Fitting a minibinder to an archaeal peptidase A2 domain protein

An arginine stands out at this site on a peptidase A2 domain-containing protein from Archaea. Set on a strand near hydrophobic residues, it offers both a charged tip and a long carbon stem.

The target sequence is: MSFDYEEIAGNFYPIIPIELKAKGKRFLTRAYVDSGANFSIFNAEIADYLGLDYRKRDKIYPSGVGGHICAYINEIFISIHDVEIHCKVLFSDEFMVKFNLLGRAGIFDRFRVCFDDPEKKLYLYEKV

The starting 63-residue minibinder is: SFPYDFEITSIEKQGGELIVEYEDEDGNEHVLTVPVAEDYPDEFLEFYAEQFIYLAEARRAEQ

In silico complex, binder last:
Amino acid sequence: MSFDYEEIAGNFYPIIPIELKAKGKRFLTRAYVDSGANFSIFNAEIADYLGLDYRKRDKIYPSGVGGHICAYINEIFISIHDVEIHCKVLFSDEFMVKFNLLGRAGIFDRFRVCFDDPEKKLYLYEKV
Amino acid sequence: SFPYDFEITSIEKQGGELIVEYEDEDGNEHVLTVPVAEDYPDEFLEFYAEQFIYLAEARRAEQ
Repeated sequence: MSFDYEEIAGNFYPIIPIELKAKGKRFLTRAYVDSGANFSIFNAEIADYLGLDYRKRDKIYPSGVGGHICAYINEIFISIHDVEIHCKVLFSDEFMVKFNLLGRAGIFDRFRVCFDDPEKKLYLYEKV
Repeated sequence: SFPYDFEITSIEKQGGELIVEYEDEDGNEHVLTVPVAEDYPDEFLEFYAEQFIYLAEARRAEQ
């Protein structure tokens, strides 16, 4: 499958539509595909909407996102197009960076990810 | 458009907060106040606001 990059202020970013699923609820959003991130990380207000008690899980302090932030590991489902993936993700109420991130855990295990900057397209090839 | 149709009518950054006004697909007006870093790049403010509008619209759709 493929996704066009999103243009913001004249620059192009590998931002794609995704759906987060937990507790019988679902939330559609957009996330930046970041091969430098070990985990996907989302704003904690999404966890609140999904009804997750996200602070009852393990706390970690990921680096490389404008300093140290506090985040919590949770297991949810992420859907990309029609592919559903059970993966570990982070939620943070300190995560006010530019984008929600799709990281490596669960995602890069399921897809071969191709960043085609000349075409400004992201390709995801599902690994069977 | 992504999952919801809306039109942002105003975005204003004031003292660590972003005040967002938008009109939903039914023509109703809404106001959101969300935290934002003072040095958050202005060119991303609309994209940033949209993430919170998605949450507001998802909650409203459950009504």

Every structure and binding effect described here is predicted by computer, with nothing measured. The binder lays its first helix across the target, from I8 and F99, past the arginine, R30, to F27 and Y49. Each mutant makes replacements in the best design so far, initially this starting binder.

Mutant 1. F47Y with Y48I probably makes no difference to binding. In the binder helix, Y47 keeps the old ring's contacts with target I8, I15, R30 and F99 and adds a hydrogen bond to the R30 backbone. Binder I48 loses a faint contact with target M96 and V97. The extra bond brings no evident net gain, and neither replacement is kept.

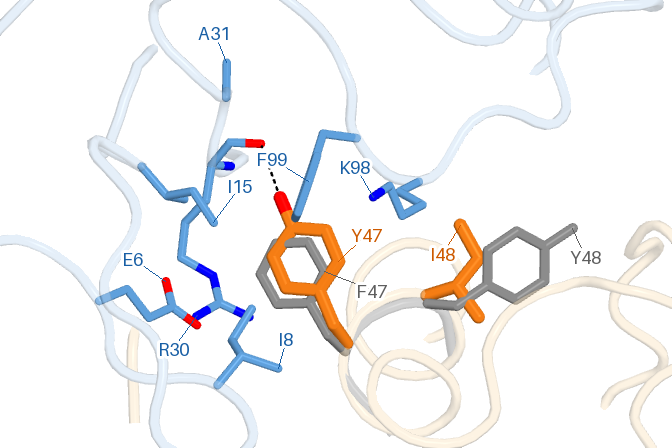
F47Y and Y48I are shown with old side chains in gray, new ones in orange, and target residues including I8, I15, R30 and F99 in blue. Here and below, any dashes link polar atoms that lie close in one sampled model; the discussion ignores those that don't recur across predictions.

Mutant 2. Checked in silico, F2L with F47D looks like a downgrade. In the binder's N-terminal loop, L2 holds target L28 and T29 but loses P17 and R30. Binder D47 trades the ring's hydrophobic contacts for a salt bridge to target R30, close to the like charge of target E6, and binder Y54 loses its hydrogen bond to R30. Either replacement could be responsible, and both are dropped.

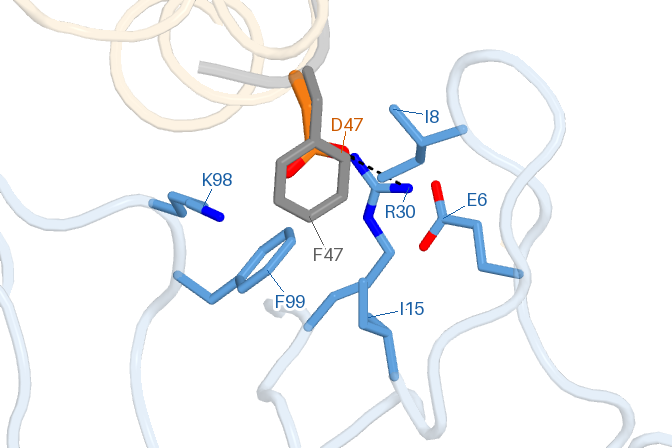
F47D is shown with target E6, I8, I15, R30 and F99.

Mutant 3. For the Y48R and F52I variant, predicted affinity holds steady. On the binder helix, R48 forms a salt bridge with target E45, while I52 gives up the phenylalanine's contact with that same glutamate. The effects may cancel, or both may be small. Neither replacement is carried forward.

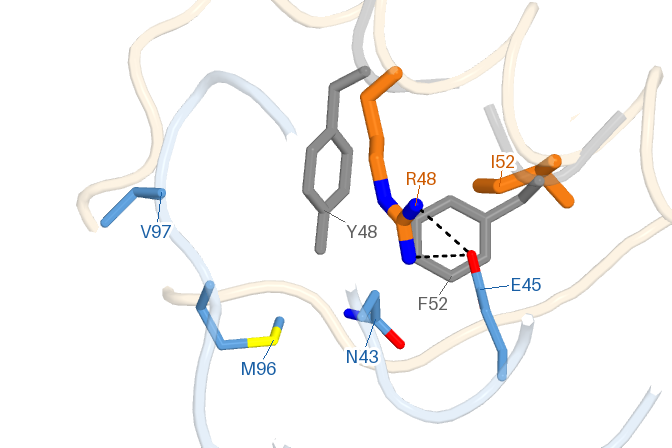
Y48R and F52I are shown with target N43, E45, M96 and V97.

Mutant 4. P3L with F47I probably leaves binding unchanged. Binder loop residue L3 rests against target L28, as proline does. The smaller I47 retains target I15 and F99 but loses I8 and R30, while binder Y54 loses its bond to target R30 and binder A58 leaves target F27. A nonaromatic hydrophobic side chain seems tolerable at position 47, though the pair is not kept.

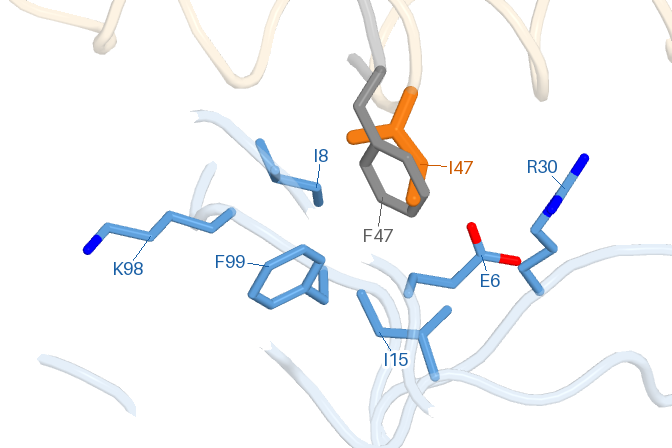
F47I is shown with target I8, I15, R30 and F99.

Mutant 5. Y40L looks like an upgrade in silico. In the binder loop before the helix, tyrosine lies against target K98 and hydrogen-bonds to its backbone, whereas leucine keeps only the packing. These contacts do not explain the gain. The mutant becomes the best design so far.

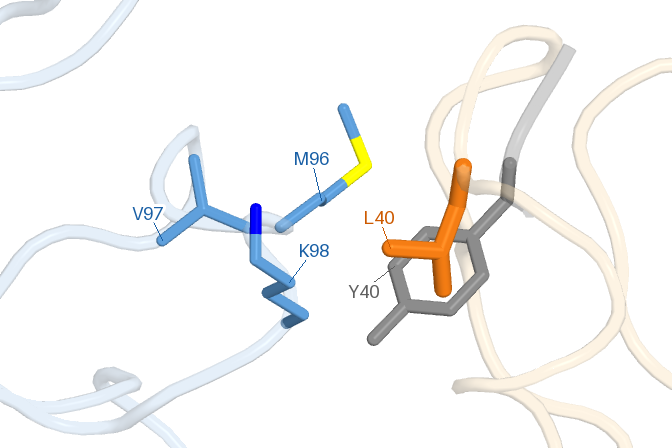
Y40L is shown with target M96, V97 and K98.

Mutant 6. For the E43D variant, computed affinity stays about level. Either acid at this helix position touches A9 in a target loop, so the shorter reach apparently costs little. The binder keeps E43.

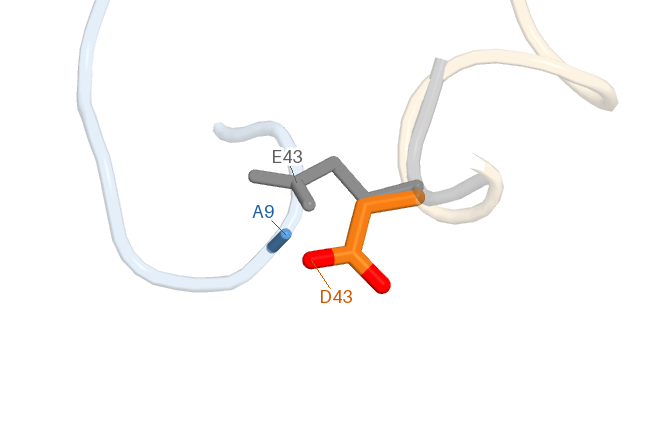
E43D is shown with target A9.

Mutant 7. E43Q with F47R probably impairs binding. The binder settles into a different pose, with Q43 off target A9. Its R47 leaves the ring's site around target I8, I15, R30 and F99 to contact target M96 and form a salt bridge with target E45. A positive charge plausibly suits that hydrophobic, arginine-bordered site poorly, though it is not tested alone. Both replacements are dropped.

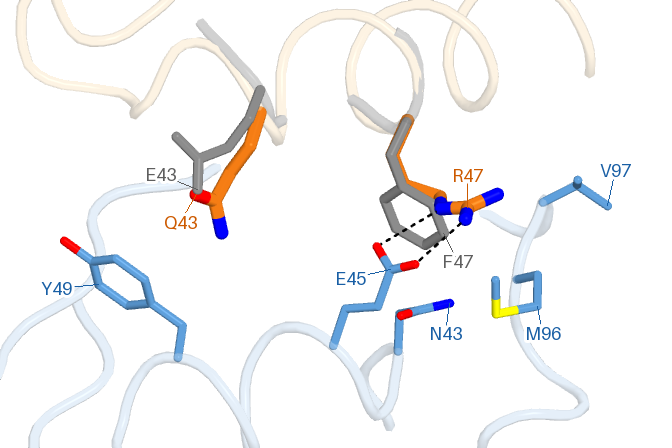
F47R and E43Q are shown with target N43, E45 and M96, the old binder laid onto the new pose.

Mutant 8. In silico, F2V, F44W and L55K together look like a large downgrade. Beforehand, binder F2 covers target P17 and L28 through R30, binder F44 sits among target I8, Y13, K98 and F99, and binder L55 nestles among target F27, E45, I46 and Y49. The mutant cannot be placed reliably on the target, so there are no new contacts to identify a cause. None of the three is kept.

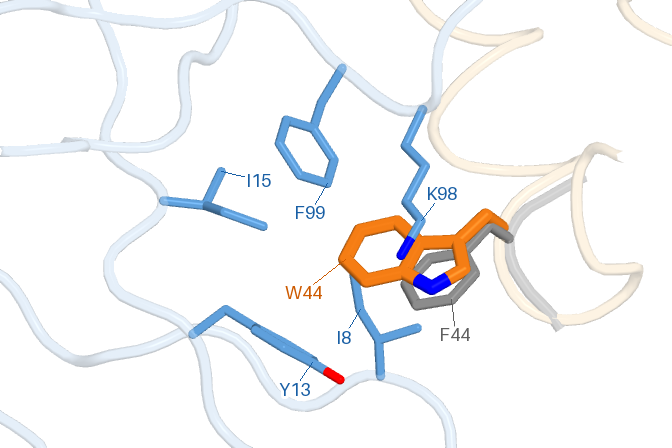
F44W is shown with target I8, Y13, K98 and F99.

Mutant 9. For the L40P, F47R and E62R variant, predicted affinity declines sharply. Binder P40 lets go of target K98. Binder R47 gains a salt bridge to target E6 but sits near the positive target R30. At the helix's far end, R62 turns a salt bridge with target K25 into a meeting of like charges. Repulsion is a plausible contributor, and all three are discarded.

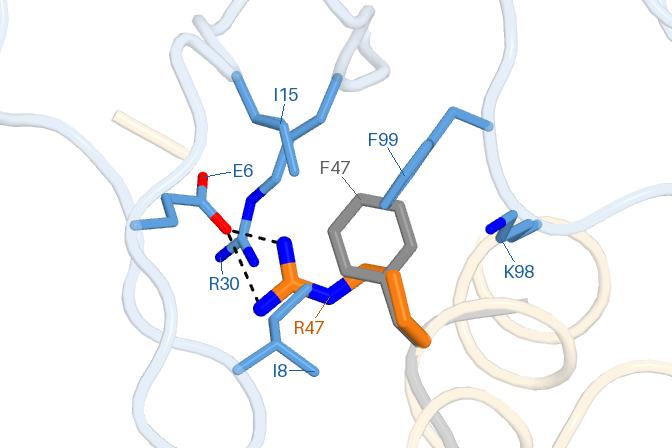
F47R is shown with target E6, I8, R30 and F99.

Mutant 10. P3E, F52Y and E62D together probably improve binding. Binder E3 only grazes target L28, but binder Y4 now rests there, and binder Y54 reaches target T29. Binder Y52 turns a simple contact with target N43 into a hydrogen bond, as its hydroxyl allows, and leans on target E45. Binder D62 preserves the salt bridge to target K25 and the hydrogen bond to target Y49. The credit cannot be divided, and all three enter the best design so far.

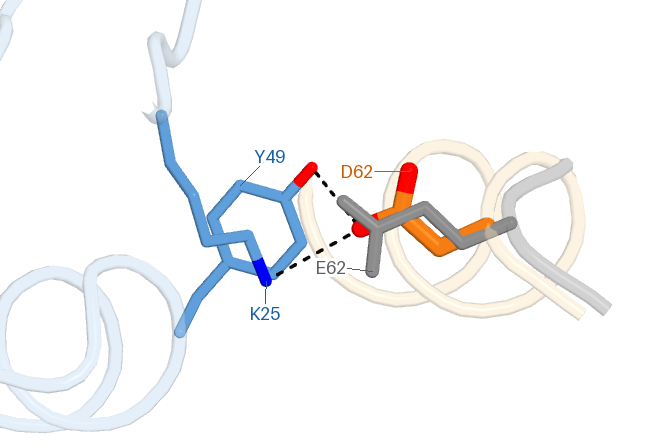
E62D is shown with target K25 and Y49.

Mutant 11. Modelled together, F2M and Q51E look like an upgrade. Binder M2 keeps target L28, T29 and R30 but loses P17. Binder E51 retains the hydrogen bond to target T29 and now lies along target R30, forming a salt bridge. Binder Y54 shifts its packing from T29 to R30, while binder Y52 leaves target E45. Charge pairing is an appealing explanation, although neither replacement is isolated. Both are carried forward.

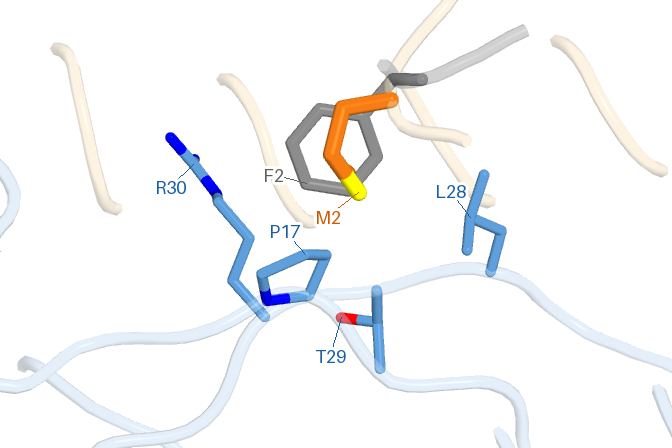
F2M is shown with target P17, L28, T29 and R30.

Mutant 12. For the F47S variant, predicted affinity declines. Serine hydrogen-bonds to target R30 but gives up the ring's packing against target E6, I8, I15, R30 and F99. Binder E51 swaps its R30 salt bridge for a hydrogen bond to target N100, and binder Y54 shifts its packing to target T29. Hydrophobic bulk here seems to fill the site and support neighboring contacts, and F47 stays.

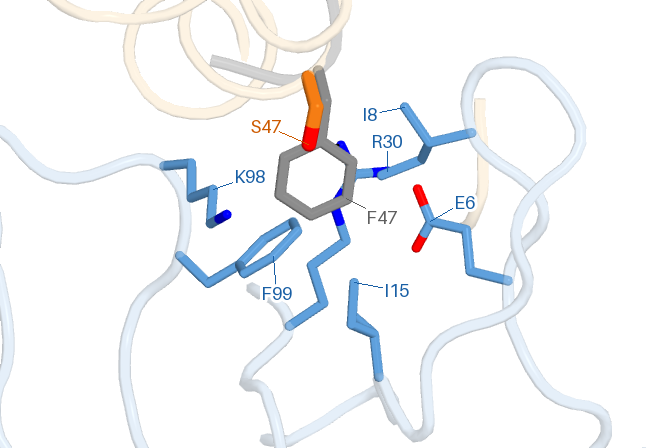
F47S is shown with target I8, I15, R30 and F99.

Mutant 13. F44Y with L55F probably impairs binding severely. Both helix positions keep their target neighbors, and Y44 adds a hydrogen bond to target Y13. Binder Y52 regains target E45, but binder R59 loses a hydrogen bond to the E45 backbone, and binder E51 stops resting on target R30. These modest shifts hardly explain so large a loss. The pair is dropped.

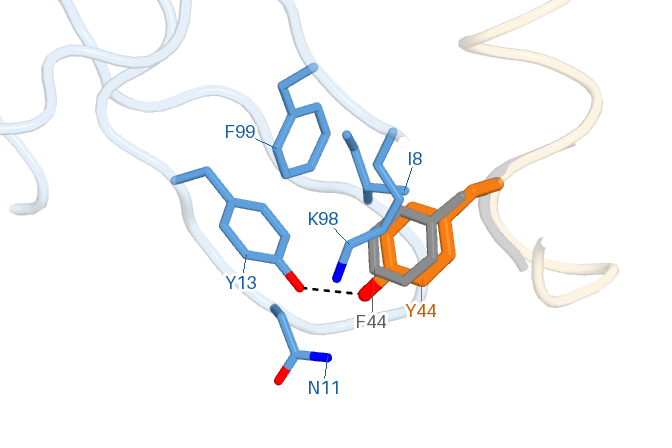
F44Y is shown with target I8, Y13, K98 and F99.

Mutant 14. Checked alone in silico, L55F looks like a large downgrade. The ring contacts target F27, E45 and I46 but loses Y49, and binder R59 again loses its bond to the target E45 backbone. Phenylalanine may be too bulky for a space that fits leucine. This replacement could account for the previous result, leaving the effect of F44Y unknown. The binder keeps L55.

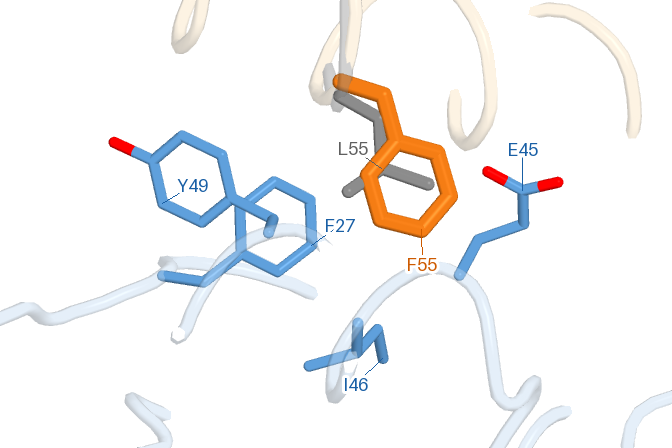
L55F is shown with target F27, E45, I46 and Y49.

Mutant 15. For the L40W and E51S variant, computed affinity falls steeply. Binder W40 extends from target K98 onto M96 and V97, and binder P41 also reaches K98. Binder S51, however, loses the glutamate's hold on target T29 and R30. That loss may outweigh the added packing, or tryptophan may itself fit poorly. Neither is kept.

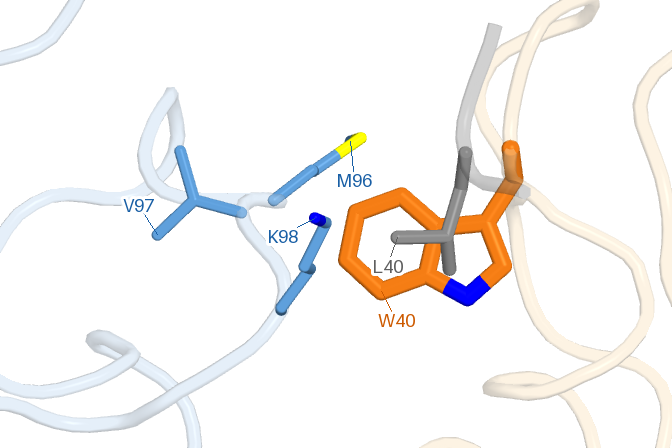
L40W is shown with target M96, V97 and K98.

Mutant 16. S1A probably has no effect on binding. The binder's first residue goes from brushing target L28 to brushing target P17, and seems too peripheral to matter much. Serine stays.

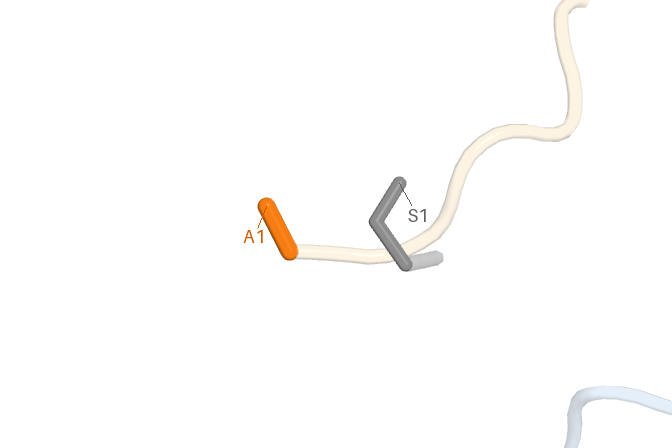
S1A is shown with the old binder laid onto the new pose and no target residue close enough to draw.

Mutant 17. E50Y looks like a downgrade in silico. Tyrosine at this helix position removes a like-charge approach to target E6, but merely rests against target R30 where glutamate forms a salt bridge. Binder E51 also loses its R30 bridge, turning to target I46 and N100, and binder Y54 loses its hydrogen bond to R30. The polar network around the arginine appears worth more than the relieved repulsion, and the binder keeps E50.

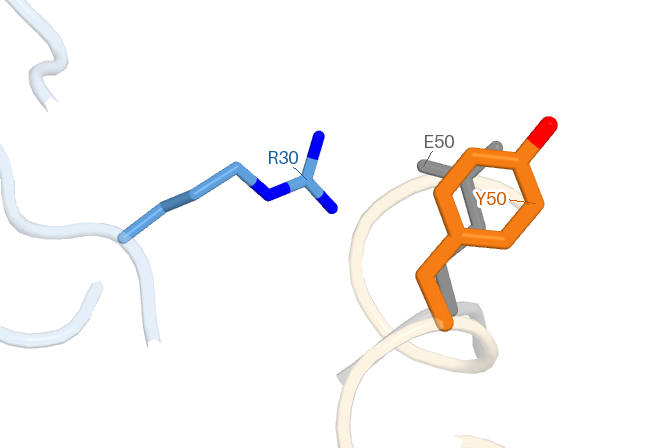
E50Y is shown with target R30.

The best design overall is mutant 11, carrying F2M, P3E, Y40L, Q51E, F52Y and E62D. It is predicted to bind far better than the start, and its interface is modelled with confidence.

Its sequence is: SMEYDFEITSIEKQGGELIVEYEDEDGNEHVLTVPVAEDLPDEFLEFYAEEYIYLAEARRADQ

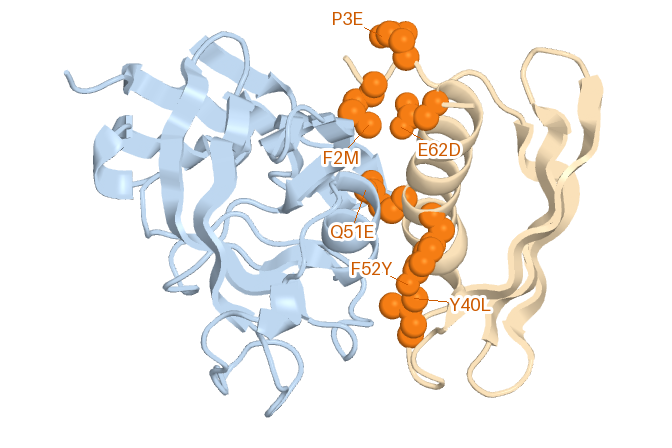
The final complex is shown with the target in pale blue, the binder in pale orange, and side chains that differ from the start as orange spheres.

Against this target, the predictions favor a helix that combines fitted hydrophobic side chains with acids around target R30. Binder E50 and E51 pair with that arginine, supported by binder Y54. Binder position 47 wants hydrophobic bulk against target I15 and F99: phenylalanine serves, and tyrosine and isoleucine appear tolerated. Binder position 55 favors leucine among target F27, I46 and Y49. Binder F44 covers target I8, Y13 and F99, though its requirements are never isolated.

At the edges, the favored design has binder L40 against target K98, binder Y52 bonded to target N43, and an acid at binder position 62 facing target K25. The predictions argue most directly against serine at binder position 47, tyrosine at 50 and phenylalanine at 55. Combined replacements also caution against charge at 47 or 55, a positive residue at 62, and serine at 51. An added hydrogen bond or a wider contact does not by itself promise better predicted binding.